# A minibinder at the phenylalanine site of an azoreductase

A phenylalanine, set between a tyrosine and a glutamine, was the landmark of the site studied on the FMN-dependent NADPH-azoreductase from Chlamydiia. Nearby lay a loop bearing consecutive glycines and a basic stretch close to the N-terminus. The structures and effects described here were all predicted by modelling, and none was tested by experiment.

The target sequence was: MKIMGISGSLRAHSKTSLVLKIALEKTKNWGGIPQLIELRHLNLPFCQGEKEYENYPDVAALRKSFKTADGIILATPEYHGSISGALKNALDLLHENDMEGKVVALISVLGGEMSTNALQTMRMICRHLHAWVIPDQLAIPYSFQAFDAQGNLLDVDMEARIERLVQNFVKAIQKLR

The starting 72-residue minibinder was: GEPFDEPMYRHVKKNFTEGAEDGVIHDALNSDHPEIREMGKELKEKRKGMSRKERIFLTYKIMKKLPKYDPP

In the starting model, binder M63, L66 and P67, all in helix 4, gathered around target F144. Helix 1 met target Y142 and Q145, helix 2 reached target K15, Q145 and A149, and the C-terminal tail ran past target R11 toward V109 and L110. Each round mutated the best binder so far, termed the incumbent, and compared the variant with it.

## Helix 4 and the C-terminal tail

The first round introduced P67→E, replacing a proline that rested against target G111 and F144. With this mutation, the binder was predicted to rank above the starting design, and it became the incumbent. The glutamate gave up F144, stayed against G111 and formed a hydrogen bond to the backbone of target G112. Glycines leave their backbone accessible to polar side chains, which may explain the gain, although that bond did not persist in later models. Removing a proline may also have eased the helix.

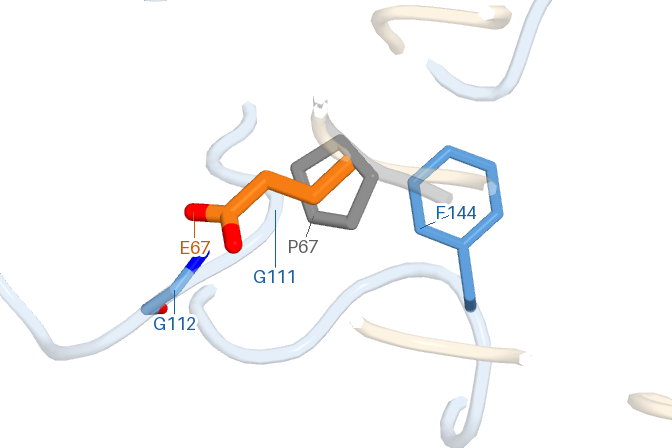
P67→E beside target G111, G112 and F144, with the old side chain in gray, the new one in orange and target residues in blue. The close-ups each come from a single predicted structure, whose polar contacts are dashed; the description keeps to bonds found in a majority of the models.

Y69→R altered a helix 4 tyrosine that only grazed target R11. Benchmarked against the incumbent, the variant ranked about equally for predicted binding and was not retained. The arginine was just as remote from R11, so the position probably lay too far out for its charge to matter.

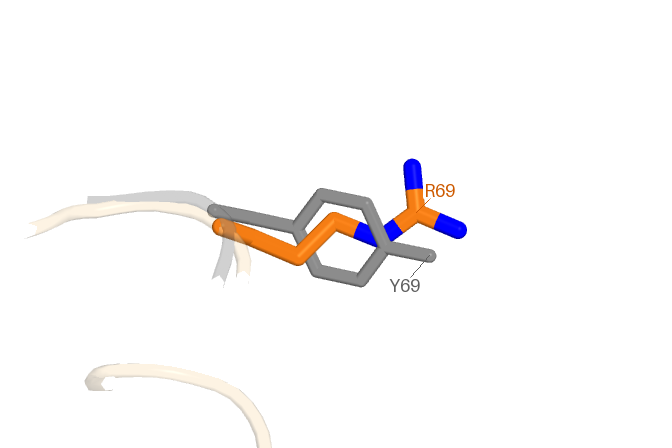
Y69→R, with no target residue near enough to be drawn.

Next came D27→E/P72→F. Binder D27 had formed a salt bridge with target K15, while the terminal proline lay against target V109, L110 and F144 and hydrogen-bonded through its backbone to target K15 and T16. The takeaway for this pair was that predicted binding deteriorated. Yet the salt bridge and backbone bonds survived, E27 touched F144, and F72 additionally reached target P77. The contacts did not explain the loss, and neither mutation could be blamed alone.

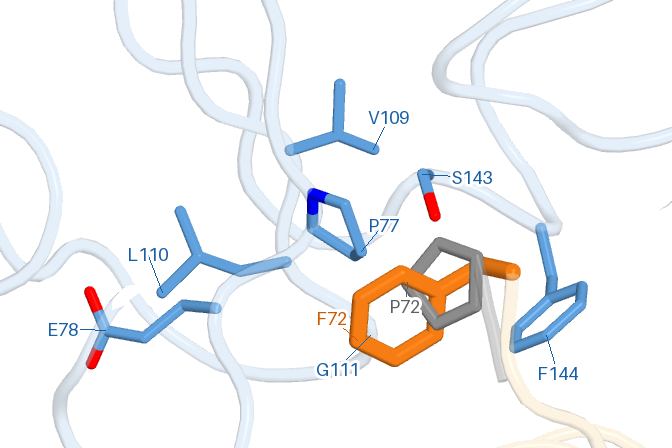
P72→F among target P77, V109, L110, G111 and F144.

M63→E/E67→R changed the methionine lying against target F144 and Q145 together with the glutamate bonded to target G112. The pair made modelled binding weaker. E63 kept the same neighbours, R67 touched target G111 and G112 without the hydrogen bond, and binder M8 lost target Y142. Placing a carboxylate against an aromatic ring may have been costly, but the change at position 67 could equally have contributed.

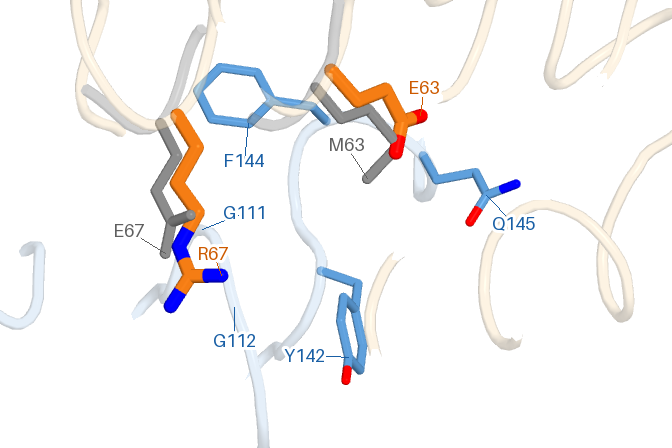
M63→E/E67→R near target G111, G112, Y142, F144 and Q145.

In M63→F/Y69→M, the same methionine was replaced along with the tyrosine at the fringe of target R11. With these mutations, the binder was predicted to rank far below the incumbent. F63 touched target Y142 as well as F144 and Q145, whereas M69 made no lasting contact. Since position 69 had tolerated arginine, suspicion fell on the rigid ring at 63, which may have fitted less well than a flexible methionine.

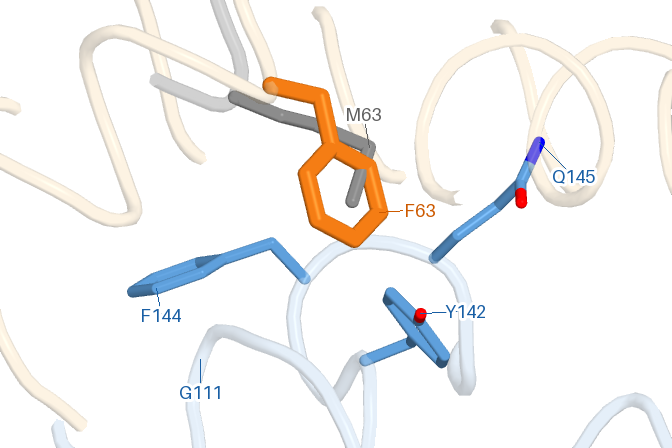
M63→F beside target Y142, F144 and Q145.

## Helix 2 and the flanks of the site

H26→Y/K41→E combined a helix 2 histidine that leaned on target A149 with a helix 3 lysine that had no steady partner on the target. Set against the incumbent, the variant ranked about equally for computed binding and was set aside. Y26 still met A149, and E41 remained out of contact. An alanine offers little surface, so a larger ring presumably had little to gain.

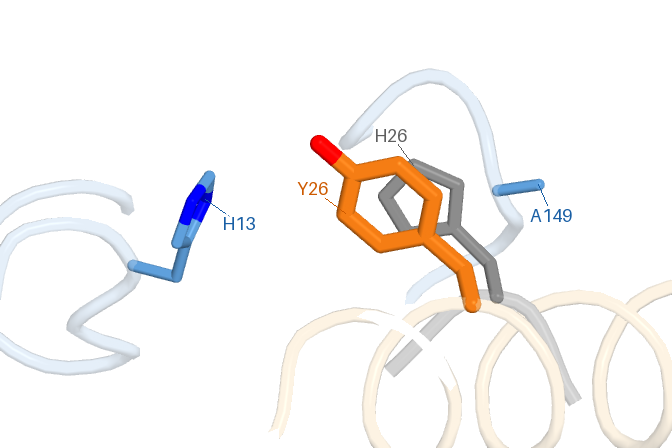
H26→Y near target H13 and A149.

A20→S/D27→S replaced an alanine touching target Q145 and the aspartate paired with target K15. Here predicted binding improved, and both serines passed into the new incumbent. S20 remained against Q145, and S27 exchanged the salt bridge for a hydrogen bond to K15. Binder V24 regained a contact with Q145 that had been lost in the first round, and binder M63 reached target Y142. Small polar residues may have let helix 2 settle more closely, though the credit could not be divided between them.

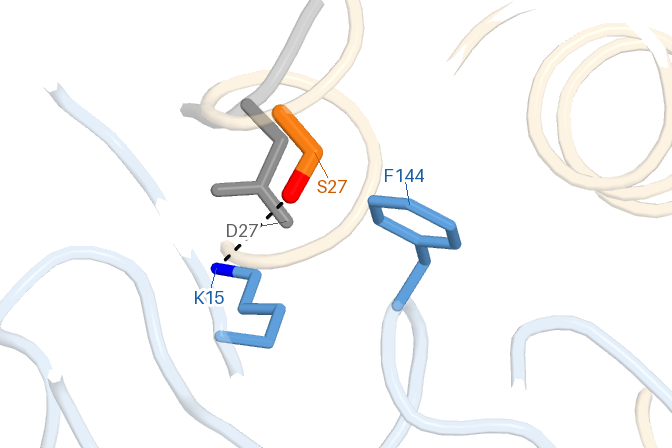
D27→S beside target K15 and F144.

The following round tested M8→R/D70→Y. The helix 1 methionine had rested on target Y142, and the tail aspartate had formed a salt bridge with target R11. Together the mutations made predicted binding much weaker. R8 and Y70 kept those respective neighbours, but the salt bridge was gone. Its loss, the bulk of the tyrosine or the new charge beside Y142 might each have been responsible.

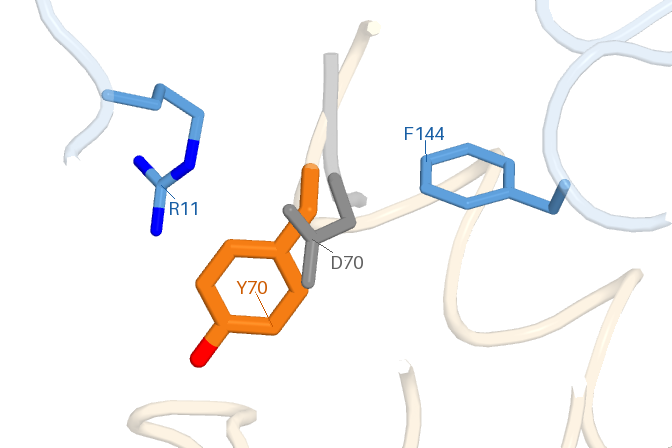
D70→Y beside target R11 and F144.

S20→M/D22→E enlarged the serine next to target Q145 and an aspartate that scarcely reached target A149. So modified, the binder was expected to rank far below the incumbent. M20 extended to target L154 and E22 stayed peripheral, but the backbone of binder V12 lost its hydrogen bond to Q145. The methionine was the likelier cause, as it may have crowded a glutamine that had accommodated both alanine and serine.

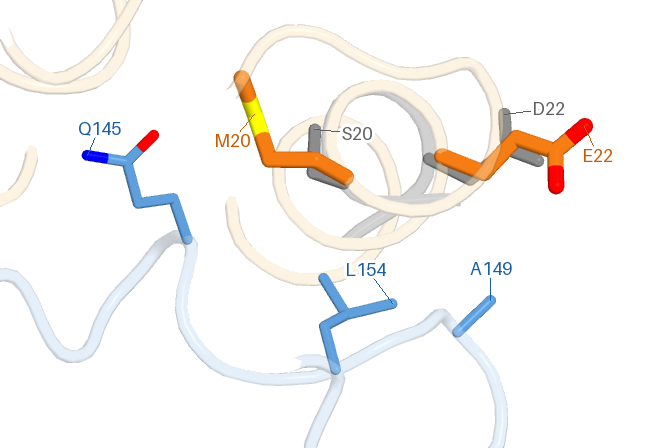
S20→M/D22→E near target Q145, A149 and L154.

P7→D/G23→S concerned two residues at the limit of contact, the proline near target E113 and Y142, and the glycine near target F144 and F147 to A149. In comparison with the incumbent, the variant ranked lower for predicted binding. S23 hydrogen-bonded to the backbone of target F144, Q145 and F147, and binder S27 to that of F144. However, D7 brought a negative charge close to E113, and binder V12 again lost its bond to Q145. Repulsion or a disturbed fit around Q145 plausibly outweighed the new bonds.

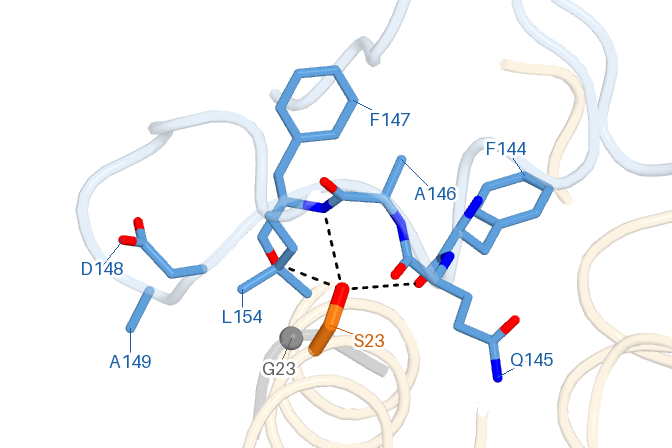
G23→S beside the target segment from F144 to A149 and L154.

G19→E/D70→Q replaced a helix 2 glycine that hovered near target F147 to A149 and L154, and the aspartate bridged to target R11. The modelled result was better binding, and this variant became the incumbent. E19 lay against L154, while Q70 touched R11 and target F144 without a salt bridge, which was therefore apparently dispensable. A long side chain at position 19 could both cover the leucine and favor the helix more than glycine did, although the pair did not separate the two mutations.

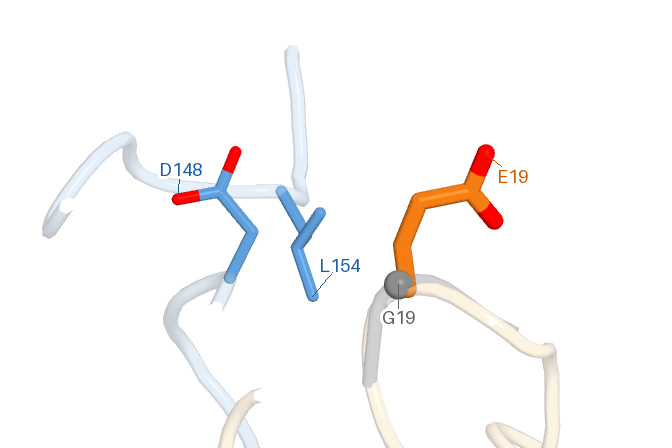
G19→E near target D148 and L154.

## The aromatic patch and its surroundings

H11→T/M63→H altered two binder residues that both contacted target Y142 and Q145, the histidine hydrogen-bonding to Q145 and the methionine also covering target F144. The combination made computed binding far weaker. T11 kept Y142 but lost the hydrogen bond, while H63 retained the methionine's neighbours and bonded to the backbone of Y142 and Q145. Those bonds perhaps failed to repay the burial of a polar ring, the loss of H11, or both.

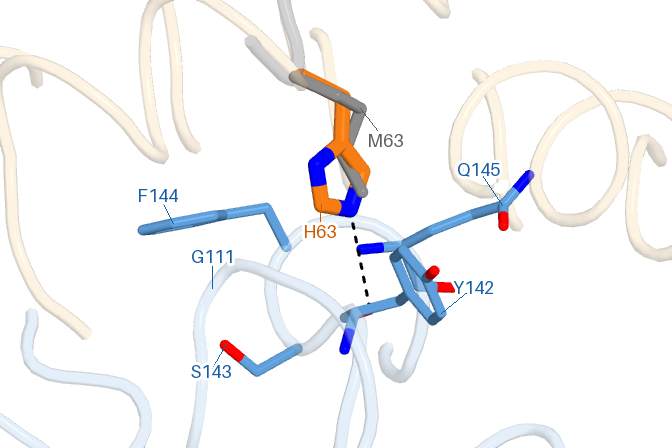
M63→H among target G111, Y142, S143, F144 and Q145.

E19→K/Q70→D reversed the charge beside target L154 and restored aspartate in place of the glutamine touching target R11 and F144. With this pair, the binder was predicted to rank alongside the incumbent, which stayed in place. K19 still lay against L154, and D70 recovered the salt bridge but not the F144 contact. This suggested that the earlier gain had owed more to a long side chain at 19, of either charge, than to glutamine at 70.

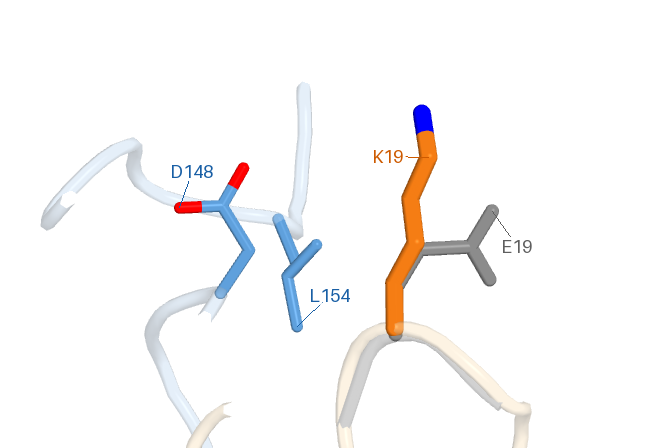
E19→K near target D148 and L154.

P34→K changed a helix 3 proline that made no lasting contact with the target. Benchmarked against the incumbent, it ranked about equally for predicted binding and was not carried forward. The lysine likewise stayed clear of the target, consistent with a position outside the interface.

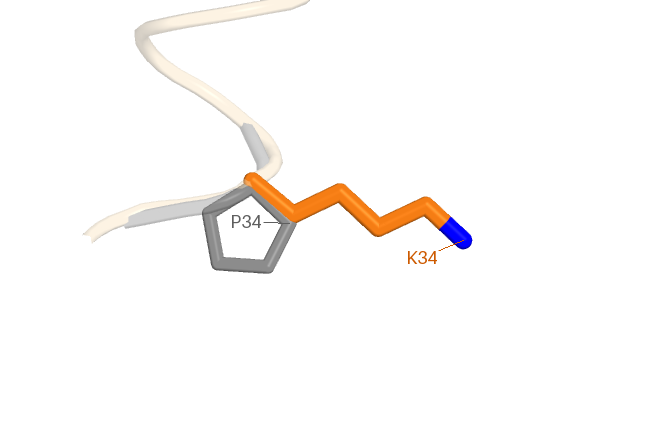
P34→K, with no target residue within drawing range.

M63→D/E67→L replaced the methionine spanning target Y142, F144 and Q145 and the glutamate lying along target G111 and G112. In the model, binding deteriorated sharply. The short aspartate lost Y142 and barely reached F144 and Q145, while L67 kept only G111. Uncovering the aromatic patch was a plausible cause, possibly compounded by withdrawing a polar group from the glycine loop.

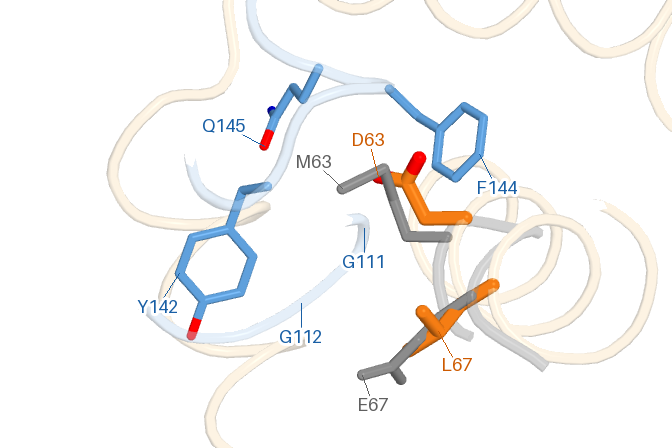
M63→D/E67→L near target G111, G112, Y142, F144 and Q145.

P72→I changed only the terminal proline, then seated against target P77, V109, L110 and F144. It made predicted binding weaker. The isoleucine preserved the backbone bonds to target K15 and T16 and most of the packing, and it leaned on K15, but it lost F144. Since the earlier phenylalanine variant had kept F144 and also fared worse, the compact, constrained ring of proline may have mattered more than any single contact.

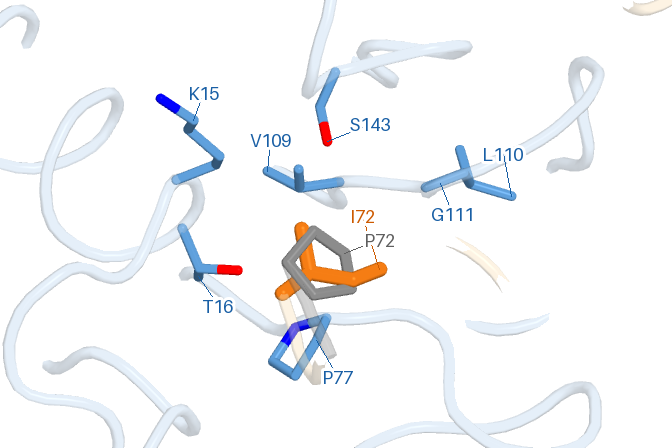
P72→I among target K15, T16, P77, V109 and L110.

S27→R/M63→L replaced the serine hydrogen-bonded to target K15 and the methionine over target Y142, F144 and Q145. With both mutations, the binder was predicted to rank far below the incumbent. The modelled complex was too uncertain for new contacts to be assigned. An arginine facing K15 could have been repelled, and a branched leucine could have fitted poorly, but both explanations remained conjecture.

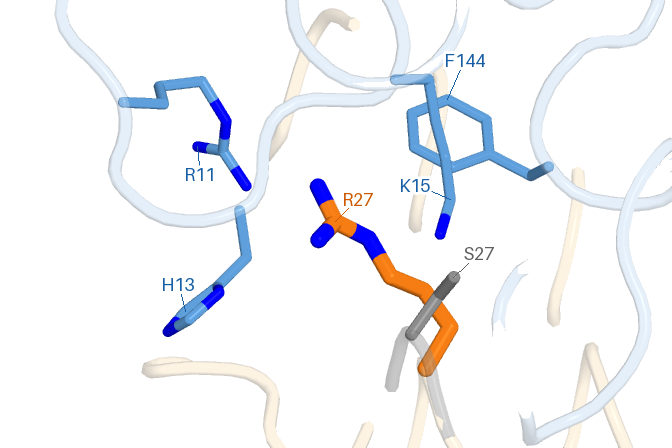
S27→R near target R11, H13, K15 and F144.

N15→D/M63→L paired the same substitution over the aromatic patch with a change to a binder asparagine that only brushed target Q145. Relative to the incumbent, the variant ranked much lower for predicted binding. D15 remained marginal, whereas L63 kept Q145 but lost both target Y142 and F144. Leucine seemed to lack the reach of methionine, though an effect of the new charge could not be excluded.

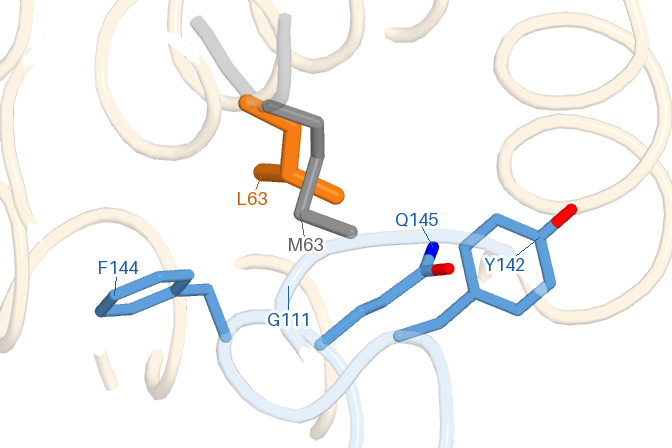
M63→L beside target Y142, F144 and Q145.

## What the target asked of a binder

The best design overall carried G19→E/A20→S/D27→S/P67→E/D70→Q. It ranked far above the starting binder for predicted binding, and its interface was modelled with confidence.

Its sequence was: GEPFDEPMYRHVKKNFTEESEDGVIHSALNSDHPEIREMGKELKEKRKGMSRKERIFLTYKIMKKLEKYQPP

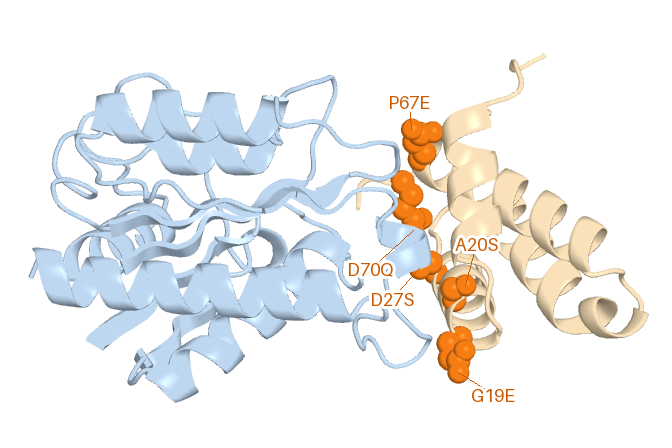
The whole final complex, with the target in pale blue, the binder in pale orange and the side chains that differ from the start as orange spheres.

The predictions favored a flexible, unbranched, hydrophobic methionine at binder position 63, across target Y142, F144 and Q145, with binder M8 and L66 flanking the patch. Every variant that replaced M63 ranked lower, although each carried a second mutation. Around target Q145, the preferred designs kept the hydrogen bonds from binder H11 and the V12 backbone, with a small residue at 20 and glycine at 23.

In the tail, the models favored proline at 72, with its backbone bonded to target K15 and T16, and either glutamine or aspartate at 70 beside target R11. They also favored glutamate at 67 against the target's glycine loop, serine at 27 facing target K15, and a long side chain of either charge at 19 over target L154. Binder positions 26, 34, 41 and 69 each tolerated a substitution.

The changes to avoid, on these predictions, were charged, aromatic or branched residues at 63, larger hydrophobic residues at 72 and, less certainly, bulk at 20 or 70 and like charges facing target K15 or E113.